Biochemist: The target is a bacterial RES domain-containing protein: MSRSYRITTGDGRSTEELVTGGRYGYAHSCVTSENFPVRRSRPRAVREIVLLEFEDDVTADDVTAEAARRGLERPTYEDALHFGVEHPEVQRERPVVFLHDPWVGFFGRRDVLCLWSNAGRRELGLEGYDDRWGRDVRFAFVRPGPGAGAPQDQEQDTMSRQDRRMTPGEVAE

The starting binder is this nanobody: QLQLVESGGGLVQAGGSMRLSCAASRNIRPLILGWHRQAPGKQRELVAKIEGDITTYADSVKGRFTISRDNTKNTVYLQMNSLKVEDTAVYYCAARSPFSVETYWGQGTQVTVSS

Predicted starting complex, target first:
């Protein structure tokens, strides 16, 4: 049985306000407005988050391909920040990783936000996008609303479409 | 790739003390960290492990060895007290992310306990 989680983005909170609102026992010091800006003018949006699970080790490319096959959209880091605030209990059971467009840190590692529990303490962390992910990890993706990502004019039997390249969220940022 | 570099090994008399260090090339806060050892002719064995605040020790070293870490220095330590000749081994630092299946190993540091 698949479970989904609603979040509301675009509520005017800054990155720092969202980190504080998550009430984490630890939040990675690089999760700041400088590195993960949240624009205050973004319209309020309700988003439906779905968690994907895999039986074997996977790469970010494997996960992203499967999400696309299911019609799911790539999350943003803003989705991760809101998820941790609105659904703090979820990360206590198993890690939740958001494969947004990676942030490139000072050492060149491509990092993504993760929500997890470290000895009972809720943490907001950064892990390598290019890691080989273990089977305990769940991956957050966005279920589009009606009509989102749908091809125009329905000649989609041909692969001439830009719709396939319009994978939601992957052009974000 | 995670790199682990051990230091602090050497020669020590039985009953003595020694502290091993392992410096990591990344933030260690989320990592499961451990020390293993391999004596001549034996298989590598877990000595001590730290996951969050939970530590685990092999029965042969309980009460004598202490694993600890300093997240600000990205370093894990093994304090070894009351050393015995049978503690002689190459000691390896190990790390695994809870997000990954891979275990990363240091090159090892020799500890020799003389009678």
């Amino acid at each position: 049985m698949s479970r989904s989680y609603r979040i509301t983005t675009g509520d005017g909170r800054s990155t720092e306000e969202l980190v504080t609102g998550g009430r984490y026992g630890y939040a990675h010091s690089c999760v700041t407005s400088e590195n993960f800006p949240v624009r205050r003018s973004r319209p309020r949006a309700v988003r439906e988050i779905v968690l994907l699970e895999f039986e074997d080790d996977v790469t970010a490319d494997d996960v992203t391909a499967e999400a696309a096959r299911r019609g799911l959209e790539r999350p943003t880091y803003e989705d991760a920040l809101h998820f941790g605030v609105e659904h703090p209990e979820v990360q206590r059971e198993r890690p939740v990783v958001f494969l947004h467009d990676p942030w490139v840190g000072f050492f060149g590692r491509r990092d993504v936000l993760c929500l997890w529990s470290n000895a009972g303490r809720r943490e907001l962390g950064l892990e390598g996008y290019d890691d080989r992910w273990g089977r305990d990890v769940r991956f957050a993706f966005v279920r589009p609303g009606p009509g989102a990502g749908a091809p125009q004019d329905q000649e989609q039997d041909t692969m001439s479409r830009q719709d396939r390249r319009m994978t939601p969220g992957e052009v974000a940022e | 790739q995670l790199q682990l570099v051990e230091s602090g090994g050497g020669l020590v008399q039985a009953g003595g003390s020694m502290r091993l260090s392992c410096a990591a090339s990344r933030n260690i806060r989320p990592l499961i960290l451990g020390w293993h050892r391999q004596a001549p002719g034996k298989q590598r064995e877990l000595v001590a492990k730290i996951e969050g605040d939970i530590t685990t020790y092999a029965d042969s070293v309980k009460g004598r060895f202490t694993i600890s870490r300093d997240n600000t220095k990205n370093t894990v330590y093994l304090q070894m007290n009351s050393l015995k000749v049978e503690d002689t081994a190459v000691y390896y630092c190990a790390a695994r992310s809870p997000f990954s299946v891979e275990t990363y190993w240091g090159q090892g540091t020799q500890v020799t306990v003389s009678s």

How does it sit?

Structural biologist: Every structure and binding outcome here is predicted, and none is measured. Numbering runs sequentially along each chain, without an antibody scheme. In CDR3, Phe99 nestles among the target's Pro95, Cys114, Trp116, Glu127, Trp133 and Val137. Beside it, Pro98 meets target Trp116, Ser100 hydrogen-bonds to the backbone of target Arg132, and Val101 rests against target Asp57. In CDR1, Pro30 also touches Trp116, while Arg26 and Arg29 form salt bridges with the target's Glu127 and Glu123, respectively.

Biochemist: What happens with Arg26Ser and Pro30Ala together in CDR1?

Structural biologist: The design underperforms the start in silico, so the start remains the current lead. Serine cannot replace the salt bridge to target Glu127, and alanine offers target Trp116 less surface than proline. Either loss could matter, but no reliable pose emerges, and the changes come as a pair.

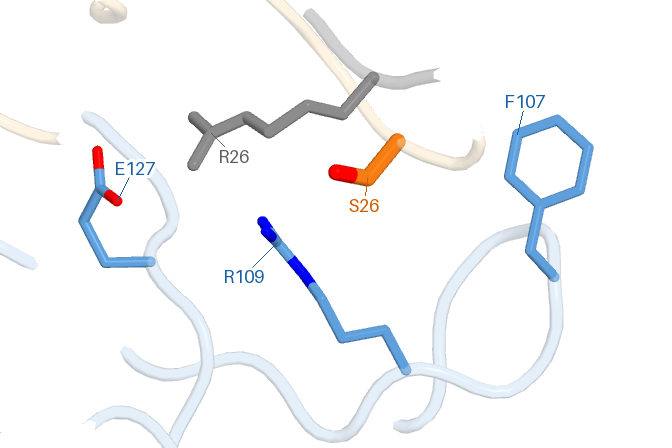
Arg26Ser near target Phe107, Arg109 and Glu127, with the old side chain gray, the new one orange and target residues blue. The close-ups each come from a single predicted structure, whose polar contacts are dashed; the text follows the consensus of the predictions, so the two can differ.

Biochemist: What about Val101Asn in CDR3?

Structural biologist: Predicted affinity is higher, and this becomes the current lead. Valine only leans on target Asp57, whereas asparagine also hydrogen-bonds to it, plausibly a better match for a carboxylate. Elsewhere, binder Gly52 gains a backbone hydrogen bond to target Asn118 and binder Ile54 meets target Ala119, although Ser100 loses its bond to the target backbone.

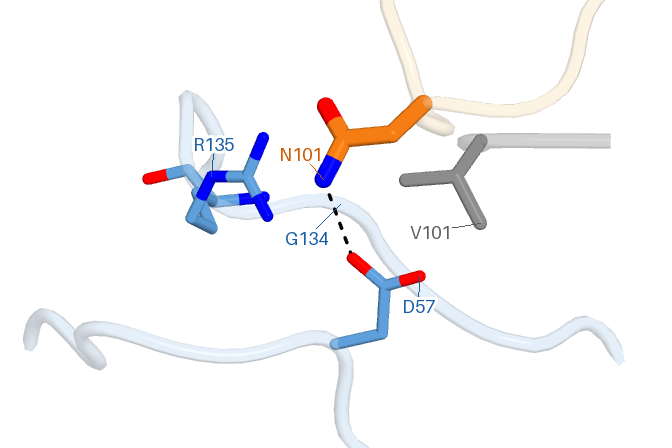
Val101Asn beside target Asp57, Gly134 and Arg135.

Biochemist: How does Pro30Ser in CDR1 fare?

Structural biologist: It is about level with the current lead in silico, so proline stays. Serine keeps the contact with target Trp116 and adds a hydrogen bond to target Glu127. That bond may only repay the cost of taking polar groups out of water.

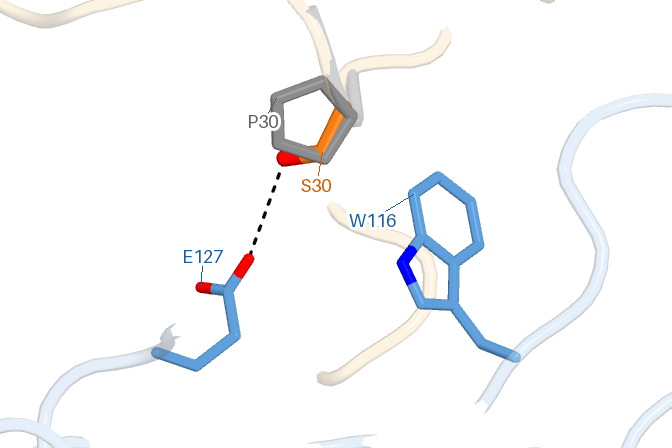
Pro30Ser with target Trp116 and Glu127.

Biochemist: And Pro98Ile in CDR3?

Structural biologist: It outperforms the current lead in silico and is carried forward. Proline contacts target Trp116, while isoleucine reaches target Pro95 too, perhaps filling this nonpolar patch better. Other gains may contribute: the binder's Arg26 pairs with target Asp131, its Arg29 backbone bonds to target Asn118, and its Asn101 settles against target Gly134.

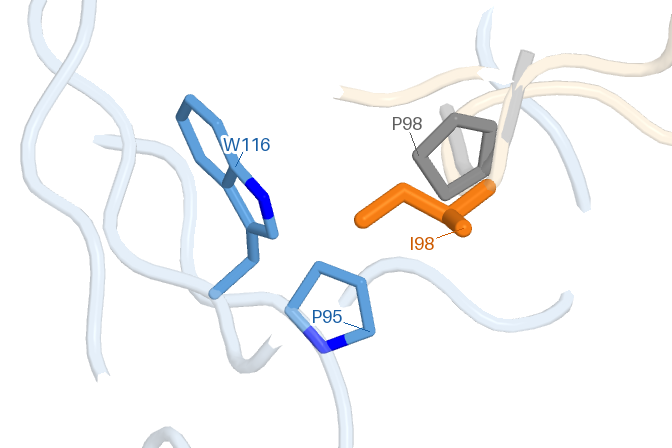
Pro98Ile next to target Pro95 and Trp116.

Biochemist: What does Ile98Phe do at that position?

Structural biologist: Predicted affinity is far lower. Isoleucine fits against target Pro95 and Trp116, but the phenylalanine design has no dependable placement. A rigid, flat ring may be the wrong shape here despite being hydrophobic.

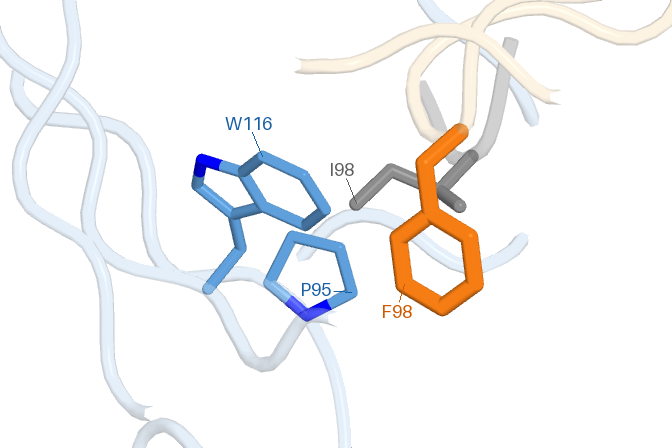
Ile98Phe with target Pro95 and Trp116.

Biochemist: And Ile98Tyr?

Structural biologist: This also underperforms badly in silico, and isoleucine stays. Tyrosine brings a large ring and a hydroxyl to the position facing target Pro95 and Trp116. Crowding is a reasonable guess, though the pose is too uncertain to show it.

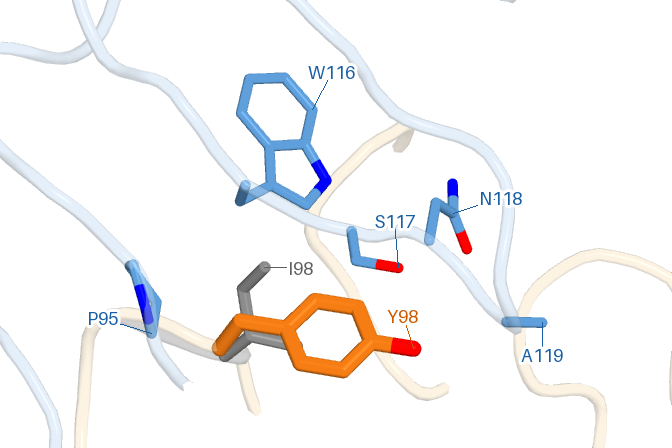
Ile98Tyr near target Pro95, Trp116, Ser117, Asn118 and Ala119.

Biochemist: Next door in CDR3, what comes of Phe99Asn?

Structural biologist: Predicted affinity falls sharply, so the change is dropped. In the current lead, phenylalanine occupies a largely hydrophobic site that includes target Val97, Cys114, Trp116, Trp133 and Val137. Small, polar asparagine would probably leave it unfilled, and no convincing complex is predicted.

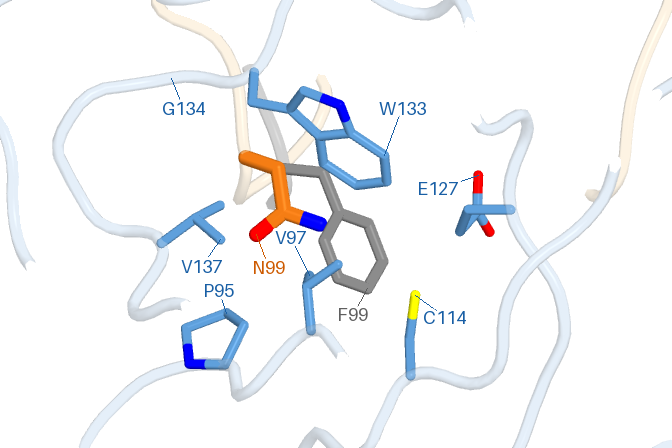
Phe99Asn laid onto the earlier design's pose, among target Pro95, Val97, Cys114, Trp133 and Val137.

Biochemist: How about Ile54Val in CDR2?

Structural biologist: Predicted affinity is essentially unchanged, and the current lead stands. Isoleucine rests on target Ala119, which the shorter valine only grazes. That suggests this contact contributes little.

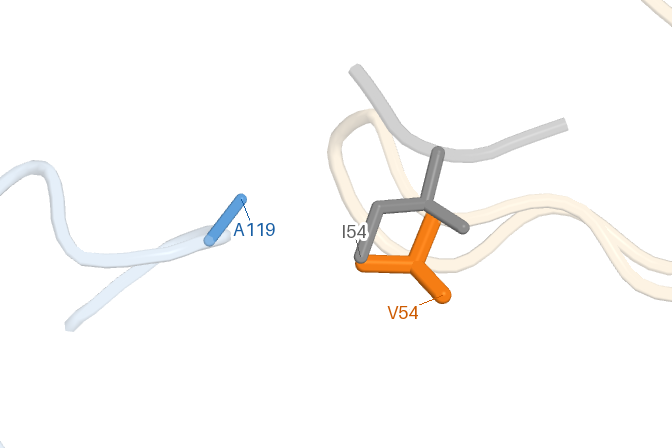
Ile54Val beside target Ala119.

Biochemist: What is the effect of Asn101Arg in CDR3?

Structural biologist: The design underperforms in silico and is set aside. Asparagine hydrogen-bonds to target Asp57 and the backbone of target Arg135. Arginine trades those bonds for a salt bridge with target Asp136, but lies against the positively charged Arg135. The lost bonds and repulsion may outweigh the new pairing.

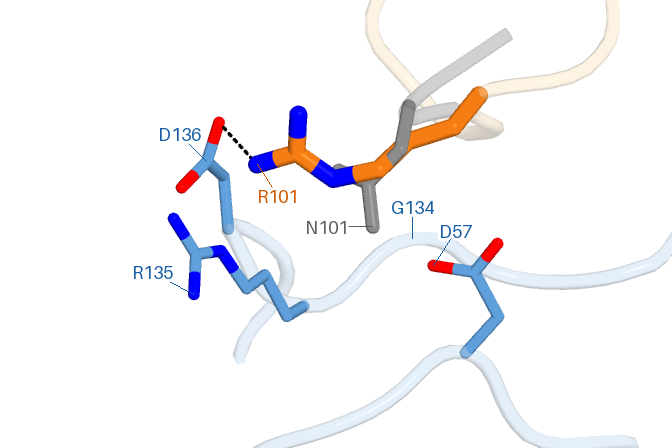
Asn101Arg with target Asp57, Gly134, Arg135 and Asp136.

Biochemist: And Ser100Lys combined with Asn101Val in that loop?

Structural biologist: Together they raise predicted affinity, and both enter the current lead. Serine merely brushes target Arg132 and Gly134. Lysine lies along target Glu127 and Trp133 and hydrogen-bonds to the target backbone at Gly128 and Asp130, as suits a long chain with an amino tip. Valine gives up asparagine's bonds but still touches target Asp57, and it meets target Arg132 through packing and a bond between backbones.

The binder's Arg26 also switches from target Asp131 to Glu127, its Asn27 and Ser97 bond to target Tyr26 and Glu127, respectively, and its Arg29 loses the bond to target Asn118. Lysine may drive the gain, given valine's earlier showing, but no design isolates it.

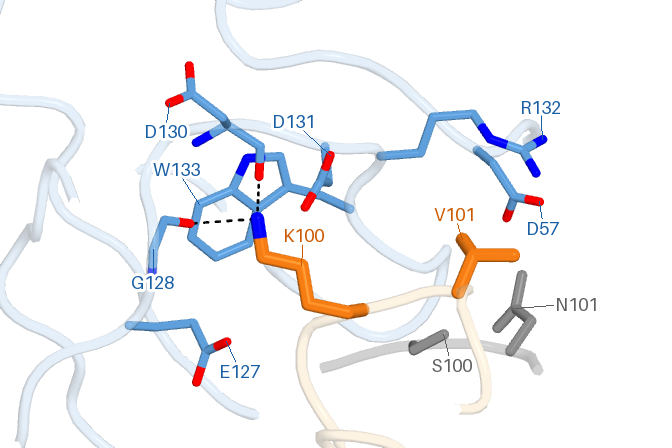
Ser100Lys and Asn101Val among target Asp57, Glu127, Gly128, Asp130, Arg132 and Trp133.

Biochemist: Back in CDR1, how does Arg29Val compare?

Structural biologist: Its predicted affinity is much lower, so arginine stays. Both residues touch target Tyr26, but valine forfeits the salt bridge with target Glu123, and binder Arg26 loses its bridge to target Glu127 as well. Arginine seems valuable here even with the target's positive Arg121 nearby.

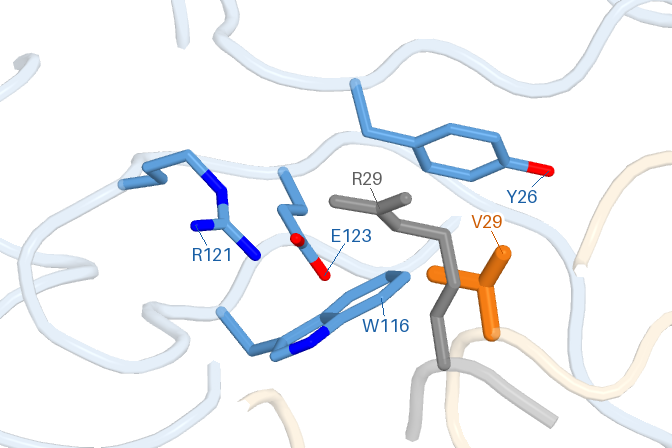
Arg29Val near target Tyr26, Trp116, Arg121 and Glu123.

Biochemist: What about Arg26Asp with Arg29Met?

Structural biologist: The pair underperforms by a wide margin in silico, and neither is kept. Aspartate turns repulsion from target Arg109 into a salt bridge but surrenders the one with target Glu127. Methionine retains contact with target Tyr26 without pairing with target Glu123, and binder Asn27 loses its bond to that tyrosine. The new bridge apparently cannot cover these losses, though each change's share is unknown.

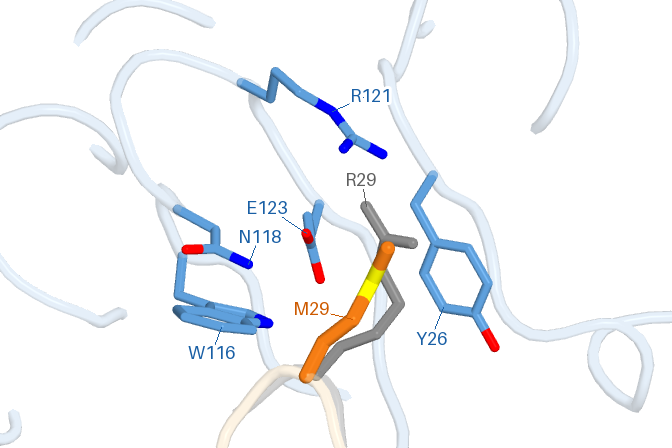
Arg29Met with target Tyr26, Trp116, Asn118, Arg121 and Glu123.

Biochemist: How do Ile98Lys and Phe99Tyr fare together in CDR3?

Structural biologist: Predicted affinity is far below that of the current lead, which stands. Lysine puts a charge where isoleucine meets target Trp116, and tyrosine adds a hydroxyl to a closely surrounded ring. Burying either could be costly, but without a trustworthy pose the contacts cannot settle it.

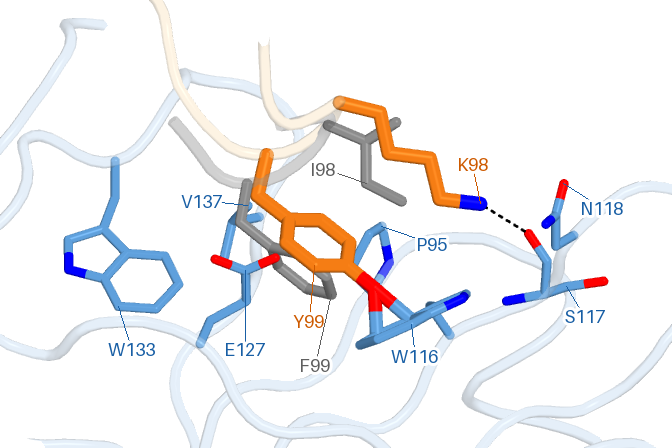
Ile98Lys and Phe99Tyr near target Pro95, Trp116, Glu127, Trp133 and Val137.

Biochemist: And Ile98Leu with Val101Arg?

Structural biologist: This design greatly underperforms in silico and is not retained. Leucine branches differently from the isoleucine touching target Trp116, and arginine introduces bulk and positive charge where valine meets target Asp57 and Arg132. The complex cannot be placed reliably. Arginine is unfavorable at 101 in an earlier design too, but that does not clear leucine.

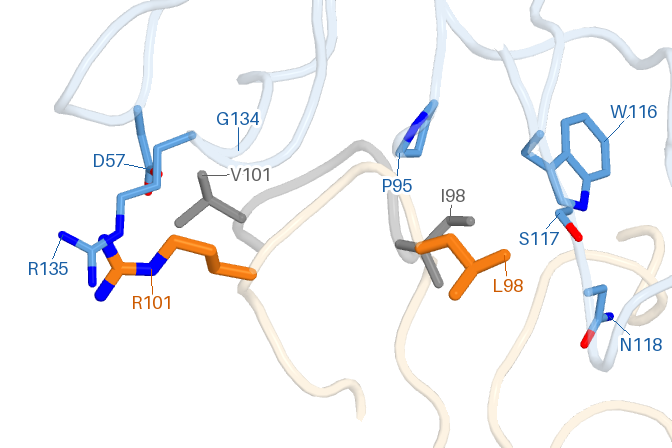
Ile98Leu and Val101Arg with target Asp57, Pro95, Trp116, Gly134 and Arg135.

Biochemist: What does Lys100Arg do in CDR3?

Structural biologist: It lowers predicted affinity steeply, so lysine stays. Arginine gains salt bridges with target Glu127 and Asp131, and bonds to the target backbone at Gly128 and Arg132 instead of Gly128 and Asp130. Those contacts alone do not explain the drop. However, the binder's Asn27 and Ser97 lose their hydrogen bonds and its Val101 stops packing against target Arg132, so the broader tip may unsettle the wider interface.

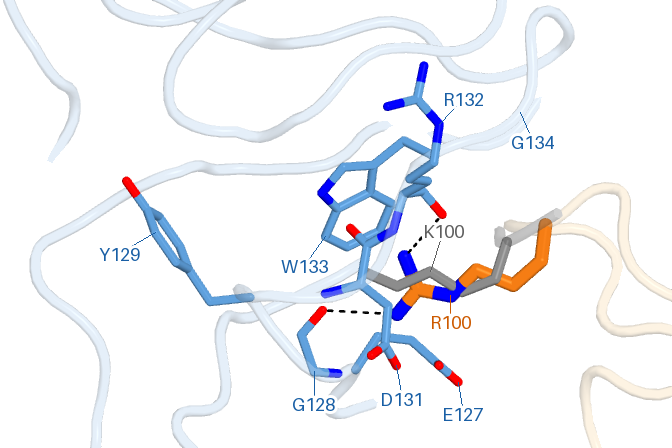
Lys100Arg among target Glu127, Gly128, Asp131, Arg132 and Trp133.

Biochemist: Which design comes out best overall?

Structural biologist: The one carrying Pro98Ile and Ser100Lys, with position 101 back at its starting valine. It far outperforms the start in silico, with moderate confidence in its predicted interface.

Its sequence is: QLQLVESGGGLVQAGGSMRLSCAASRNIRPLILGWHRQAPGKQRELVAKIEGDITTYADSVKGRFTISRDNTKNTVYLQMNSLKVEDTAVYYCAARSIFKVETYWGQGTQVTVSS

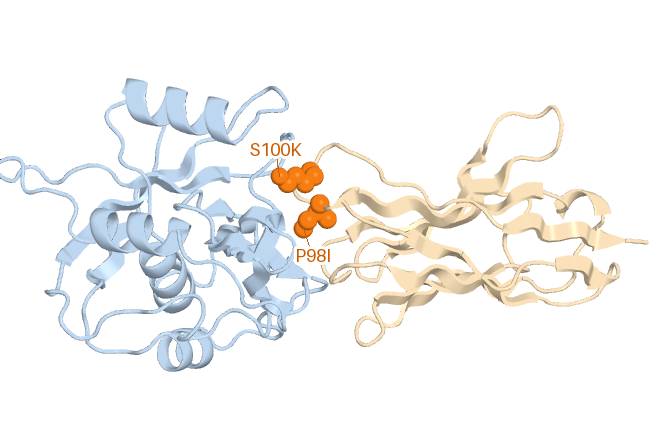
The whole final complex, with the target pale blue, the binder pale orange and side chains that differ from the start as orange spheres.

Biochemist: So what does this target want from a binder?

Structural biologist: The predictions favor a hydrophobic center in CDR3, with Phe99 filling the site around target Trp116 and Trp133 and Ile98 alongside. They favor Lys100 reaching the target backbone at Gly128 and Asp130, paired with Val101, although asparagine does better at 101 in the starting loop. In CDR1, they favor keeping Arg29 opposite target Glu123 and probably Arg26 opposite target Glu127, though Arg26 never changes alone. Binder positions 30 and 54 tolerate serine and valine, respectively.

They disfavor aromatic rings at binder position 98, a small polar residue at 99, arginine at 100 or 101, and loss of the CDR1 salt bridges. Extra salt bridges elsewhere do not by themselves raise predicted affinity, so each change is best judged by what happens across the whole interface.